# Nanobody mutations against ThiS

The target is the thiamine biosynthesis protein ThiS from Cyanobacteriota.

Target sequence: MKETMTVKVNGELKTCSSGLKLPQFLQAQGLNSRLIAIEYNGEILHHQFWETTEIQPGDILEIVTIVGGG

Starting nanobody, numbered sequentially: QWQLVESGGGLVQAGGSLRLSCTASGFTSLIYKMGWYRQTAGNEREWVAFITRNGKTVYADSVKGRFTISRDNAKNTVYLQMNSLKPEDTAVYYCATRTAGPSPTTSWGQGTPVTVSS

The two are predicted to dock like this:
Amino acid sequence: MKETMTVKVNGELKTCSSGLKLPQFLQAQGLNSRLIAIEYNGEILHHQFWETTEIQPGDILEIVTIVGGG
Amino acid sequence: QWQLVESGGGLVQAGGSLRLSCTASGFTSLIYKMGWYRQTAGNEREWVAFITRNGKTVYADSVKGRFTISRDNAKNTVYLQMNSLKPEDTAVYYCATRTAGPSPTTSWGQGTPVTVSS
Repeated sequence: MKETMTVKVNGELKTCSSGLKLPQFLQAQGLNSRLIAIEYNGEILHHQFWETTEIQPGDILEIVTIVGGG
Repeated sequence: QWQLVESGGGLVQAGGSLRLSCTASGFTSLIYKMGWYRQTAGNEREWVAFITRNGKTVYADSVKGRFTISRDNAKNTVYLQMNSLKPEDTAVYYCATRTAGPSPTTSWGQGTPVTVSS
């Protein structure tokens, strides 16, 4: 049985499937992972840890667009 | 060994208030958020409110505006002030923590029952 859960993203509650890792969550939100930085539950989460971070109910994410040249 | 100790539950009439507390001790990993789940009979636990180390908060829609979560860093304690309580708030309330790191883990306390009578 698939369940949904609620997380807070940039101050707004969003629903998503439970069990998602961070990259899958970002894809479901339509975000390009190369262009963002993520504060996960009050801490900047380094990109190399995204694949092993399973999103939990009530997680608080602040997603910031990376500014500057490429 | 880590411990999570909840207190403050009880019986209260609708419209009343309760203040829950939870003290964490013995954790070896950094705890970067603490908060509360609740569970009614026959249902899955649902999250209620969380607060991060840097003070950011989140509330479930069902409690927003009525519950306030806060923390006391000196005592490693979080509080849930529950106002305007309704019978549907009746549940066992569990303190929960989430540790930092590449594979965060969640720990729960034993739970403190709250009954709201009409």

Nothing here is measured: all structures and effects on binding are a model's predictions.

## Step 1

Q: The starting nanobody has no reliable placement on ThiS. What happens when its CDR2 loop takes Asn54 to Ser and Val58 to Lys?

A: The pair is predicted to weaken binding, so the start remains the reference, the best design so far. The variant cannot be placed reliably either, so contacts offer no explanation.

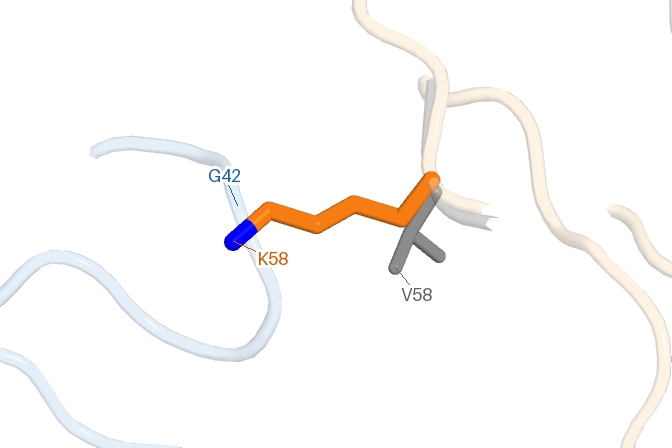
Val58 to Lys with target Gly42, showing the old side chain in gray, the new in orange and target residues in blue. The close-ups each come from a single predicted structure, whose polar contacts are dashed; only those that persist from model to model count as bonds in the text.

## Step 2

Q: What about Asn54 to His and Val58 to Trp at the same positions?

A: This variant is also expected to be a weaker binder. Its position on ThiS stays uncertain, and so does the cause.

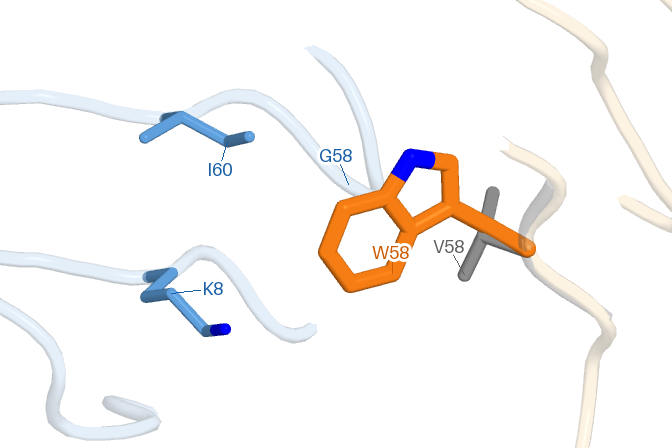
Val58 to Trp with target Lys8, Gly58 and Ile60.

## Step 3

Q: In CDR3, still without contacts to guide us, what does Gly101 to Pro do?

A: It is predicted to strengthen binding greatly, giving a new reference. Pro101 rests against target Leu45 and Phe49. Its ring probably supplies nonpolar surface that glycine lacks, and may stiffen the loop.

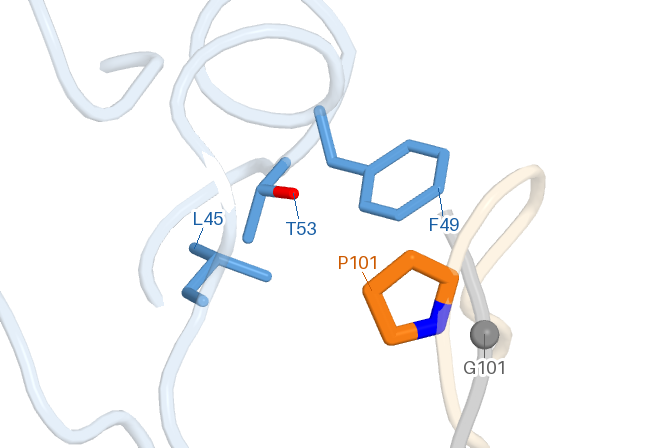
Gly101 to Pro with target Leu45, Phe49 and Thr53.

## Step 4

Q: The binder's Thr57 backbone hydrogen-bonds to target Lys8. Arg98 bonds to the backbone of target Glu54 and touches Gln56, while Pro101 meets target Leu45 and Phe49. How do Thr57 to Phe, Arg98 to Tyr and Pro101 to His fare?

A: The variant is expected to be a much stronger binder, and all three mutations carry forward. Phe57 keeps the backbone bond. Tyr98 lies against target Tyr40 and Asn41 and hydrogen-bonds to Glu43. His101 retains proline's partners and adds hydrogen bonds to target Glu43 and Thr53. A polar ring plausibly suits this mixed patch, though no single mutation can take the credit.

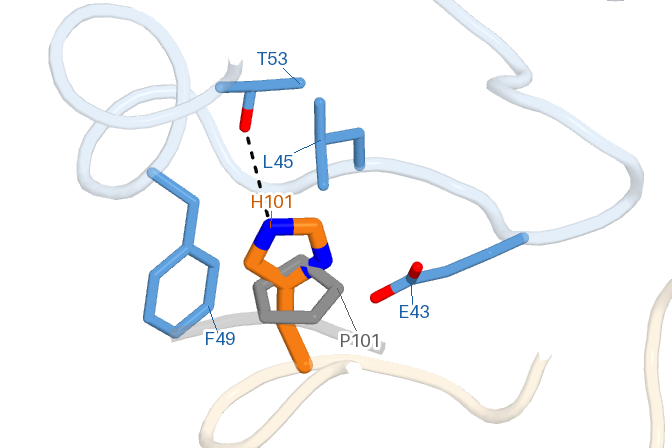
Pro101 to His with target Glu43, Leu45, Phe49 and Thr53.

## Step 5

Q: Binder Asn54 now hydrogen-bonds to target Glu39, and His101 to target Glu43 and Thr53. What follows from Asn54 to Arg with His101 to Pro?

A: Together they are predicted to weaken binding. Arg54 trades Glu39 for a salt bridge with target Glu43 and a bond to the Gly42 backbone. Pro101 keeps the nonpolar contacts but loses histidine's hydrogen bonds, a loss that may outweigh those gains.

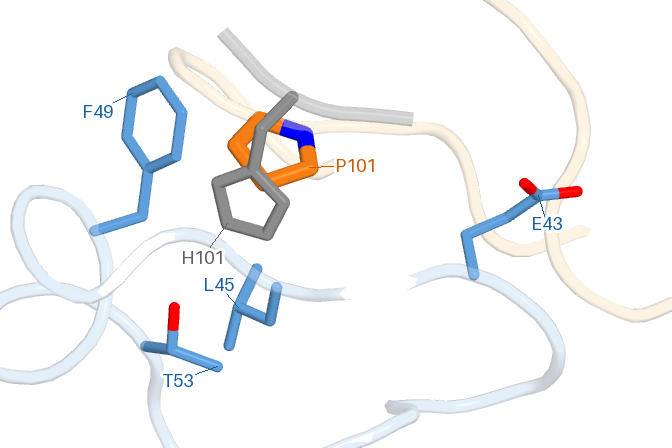
His101 to Pro with target Glu43, Leu45, Phe49 and Thr53.

## Step 6

Q: Binder Phe50 sits against target Gly58. What does Phe50 to Ile do?

A: This mutation alone is predicted to weaken binding sharply. Ile50 still reaches Gly58, but binder Tyr32 and Thr52 lose target Gly42, and binder Lys33 loses its hydrogen bond to Asn41. The flat ring may hold these neighbors in position.

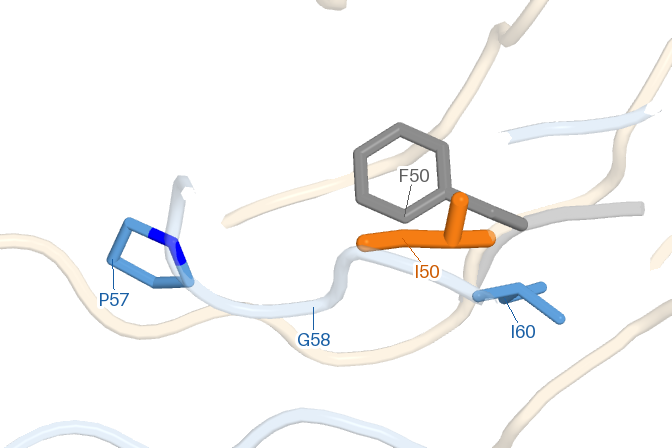
Phe50 to Ile with target Pro57, Gly58 and Ile60.

## Step 7

Q: Binder Lys33 forms a salt bridge with target Asp59 and a hydrogen bond with Asn41, while Val58 touches target Lys8 and Ile60. What about Lys33 to Ala plus Val58 to Leu?

A: A much weaker binder is expected, with no dependable docking. Alanine cannot pair with Asp59, a likely cost, although leucine may contribute.

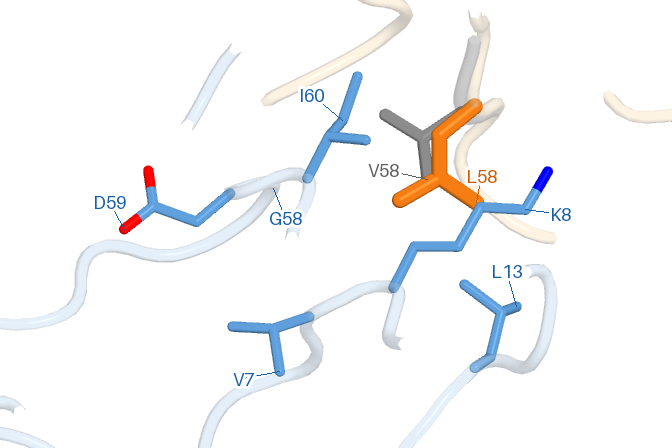
Val58 to Leu with target Lys8, Leu13 and Ile60.

## Step 8

Q: Binder Thr52 nestles against target Asn41, Gly42 and Ile60, and Tyr98 and His101 both hydrogen-bond to target Glu43. How do Thr52 to Tyr, Tyr98 to Ile and His101 to Tyr play out?

A: They are predicted to weaken binding severely, and the complex becomes uncertain. Crowding at 52 and lost CDR3 hydrogen bonds are both plausible causes.

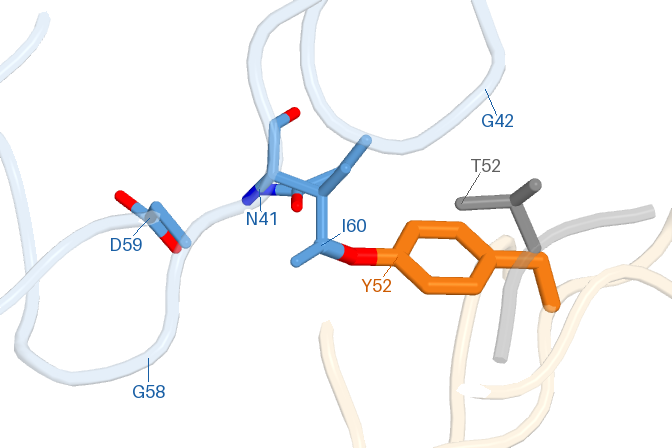
Thr52 to Tyr with target Asn41, Gly42 and Ile60.

## Step 9

Q: Binder Lys33 pairs with target Asp59, and Asn54 with target Glu39. What comes of Lys33 to Arg and Asn54 to Tyr?

A: The result is expected to be a far weaker binder, without a settled placement. Arginine keeps the charge, so perhaps its shape fits poorly, or tyrosine cannot stand in for Asn54.

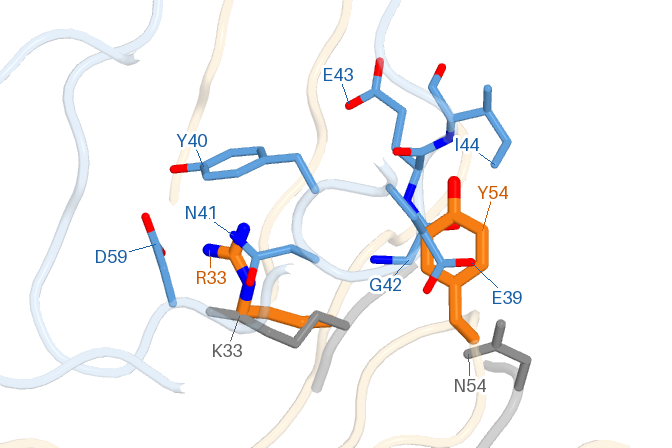
Lys33 to Arg and Asn54 to Tyr with target Glu39, Asn41 and Asp59.

## Step 10

Q: What about Thr52 to Val alone, where threonine touches target Asn41, Gly42 and Ile60?

A: It is predicted to weaken binding greatly, leaving no trustworthy pose. Valine is about threonine's size but has a methyl in place of the hydroxyl. That suggests the hydroxyl matters, though the contacts do not show how.

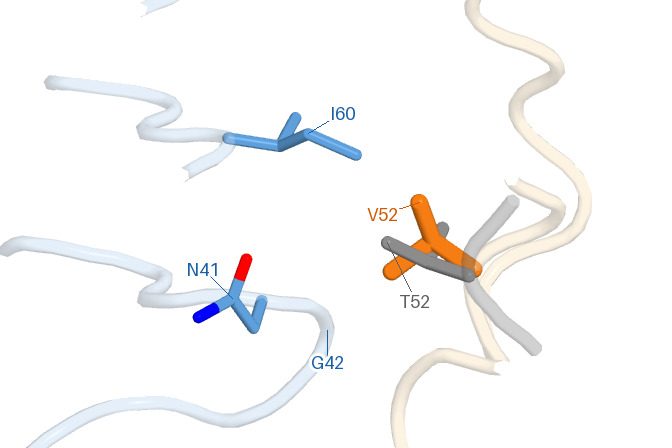
Thr52 to Val with target Asn41, Gly42 and Ile60.

## Step 11

Q: Binder Tyr32 leans on target Gly42 and Glu43, Lys56 on target Glu62, and His101 on target Glu43, Leu45 and Phe49. What do Tyr32 to Thr, Lys56 to His and His101 to Ile bring?

A: A weaker binder is expected. Thr32 gains a hydrogen bond to the target's Asn41 backbone, and His56 one to Glu62, but Ile101 only grazes Glu43. Losing the His101 network probably costs more than the new bonds return.

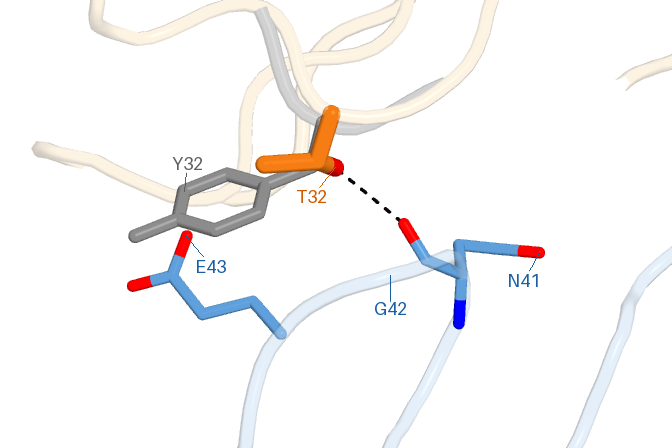
Tyr32 to Thr with target Asn41, Gly42 and Glu43.

## Step 12

Q: Binder Lys33 engages target Asn41 and Asp59. What is the effect of Lys33 to Ser by itself?

A: The mutation is predicted to weaken binding drastically, and the nanobody loses its defined placement. Short, neutral serine presumably cannot replace lysine's reach or charge.

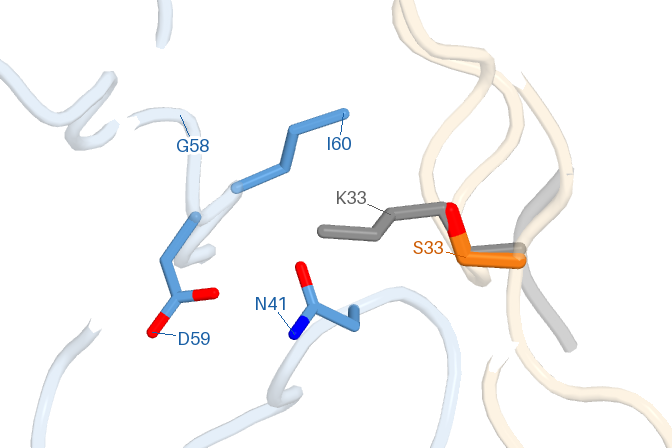
Lys33 to Ser with target Asn41 and Asp59.

## Step 13

Q: Binder Tyr32 touches target Gly42 and Glu43, the Phe57 backbone bonds to target Lys8, and Tyr59 brushes target Leu13. How about Tyr32 to Phe, Phe57 to Val and Tyr59 to Trp?

A: This variant is expected to be a much weaker binder. Phe32 and Val57 preserve the old contacts, while Trp59 makes no lasting one. Such small differences do not explain so large a drop.

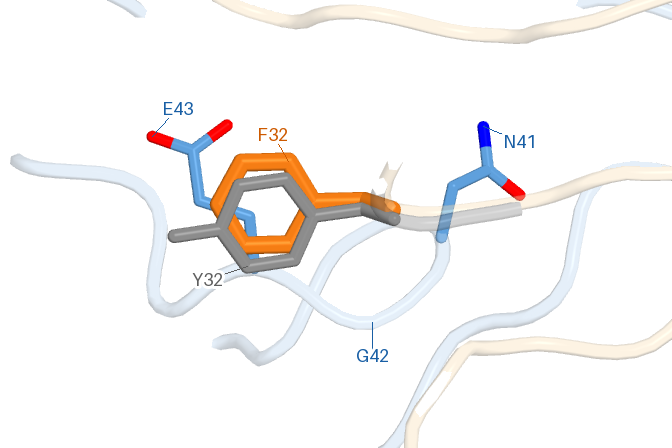
Tyr32 to Phe with target Asn41, Gly42 and Glu43.

## Step 14

Q: Binder Phe50 meets target Gly58, Thr52 meets target Asn41, Gly42 and Ile60, and Phe57 bonds to target Lys8. What happens with Phe50 to Tyr, Thr52 to Gln and Phe57 to Glu?

A: The trio is predicted to weaken binding greatly, and no clear pose emerges. Positions 50 and 52 are each sensitive alone, so larger side chains there may disturb the fit.

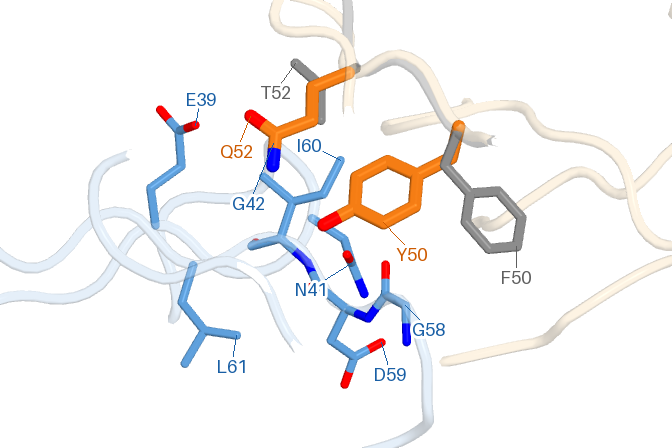
Thr52 to Gln and Phe50 to Tyr with target Asn41, Gly42, Gly58 and Ile60.

## Step 15

Q: With binder Lys33 paired to target Asp59, and Val58 against target Lys8 and Ile60, what do Lys33 to Leu and Val58 to Ile do?

A: A far weaker binder is expected, and its docking is unresolved. Leucine offers bulk without charge, so the missing salt bridge is a likely cause, though Ile58 is not tested separately.

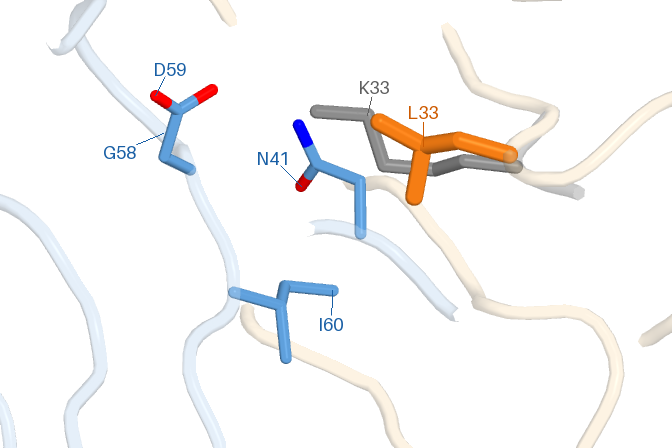
Lys33 to Leu with target Asn41 and Asp59.

## Step 16

Q: Binder Tyr32 touches target Gly42 and Glu43, while Tyr98 contacts target Tyr40, Asn41 and Glu43. Where do Tyr32 to Ala and Tyr98 to Arg lead?

A: They are predicted to strengthen binding, and the variant becomes the reference. Ala32 only skims target Asn41 and Glu43, and Arg98 lies against target Gln56. Binder Lys56 gains a salt bridge with target Glu39, while Lys33 loses its hydrogen bond to Asn41. Removing two bulky rings may let the loops settle differently, but the mutations cannot be judged apart.

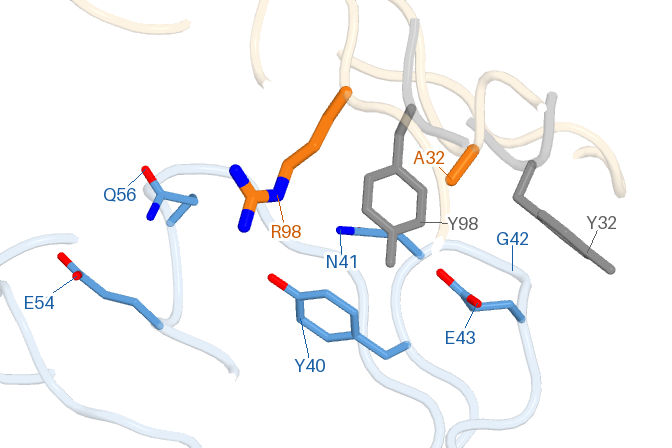
Tyr98 to Arg and Tyr32 to Ala with target Tyr40, Asn41, Glu43 and Gln56.

## What ThiS wants from a binder

The best design overall comes from step 16: QWQLVESGGGLVQAGGSLRLSCTASGFTSLIAKMGWYRQTAGNEREWVAFITRNGKFVYADSVKGRFTISRDNAKNTVYLQMNSLKPEDTAVYYCATRTAHPSPTTSWGQGTPVTVSS

It differs from the start by Tyr32 to Ala, Thr57 to Phe and Gly101 to His. It is expected to be a much stronger binder, and its interface is modelled with confidence.

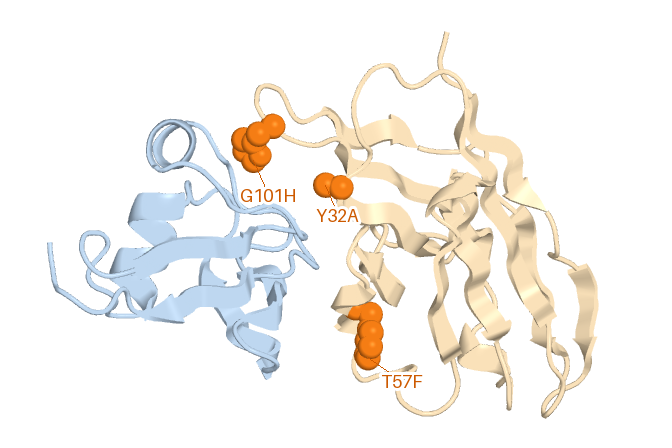
The final complex, with ThiS pale blue, the nanobody pale orange and side chains that differ from the start as orange spheres.

The predictions favor lysine at binder position 33, facing target Asp59, an aromatic ring at 50 against target Gly58, and small, polar threonine at 52 beside target Asn41, Gly42 and Ile60. At 101 they favor histidine, which combines packing against target Leu45 and Phe49 with hydrogen bonds to Glu43 and Thr53.

Around this core, binder Asn54 and Lys56 engage target Glu39, Val58 and the Phe57 backbone meet target Lys8, and framework Trp47 contacts target Thr6, Leu13, Pro57 and Gly58. Binder Ala32 with Arg98 is preferred to two tyrosines.

The predictions argue against replacing Lys33 or Thr52, removing the Phe50 ring, or, on less direct evidence, giving up the polar bonds of His101. Even a swap of similar size can carry a large predicted cost.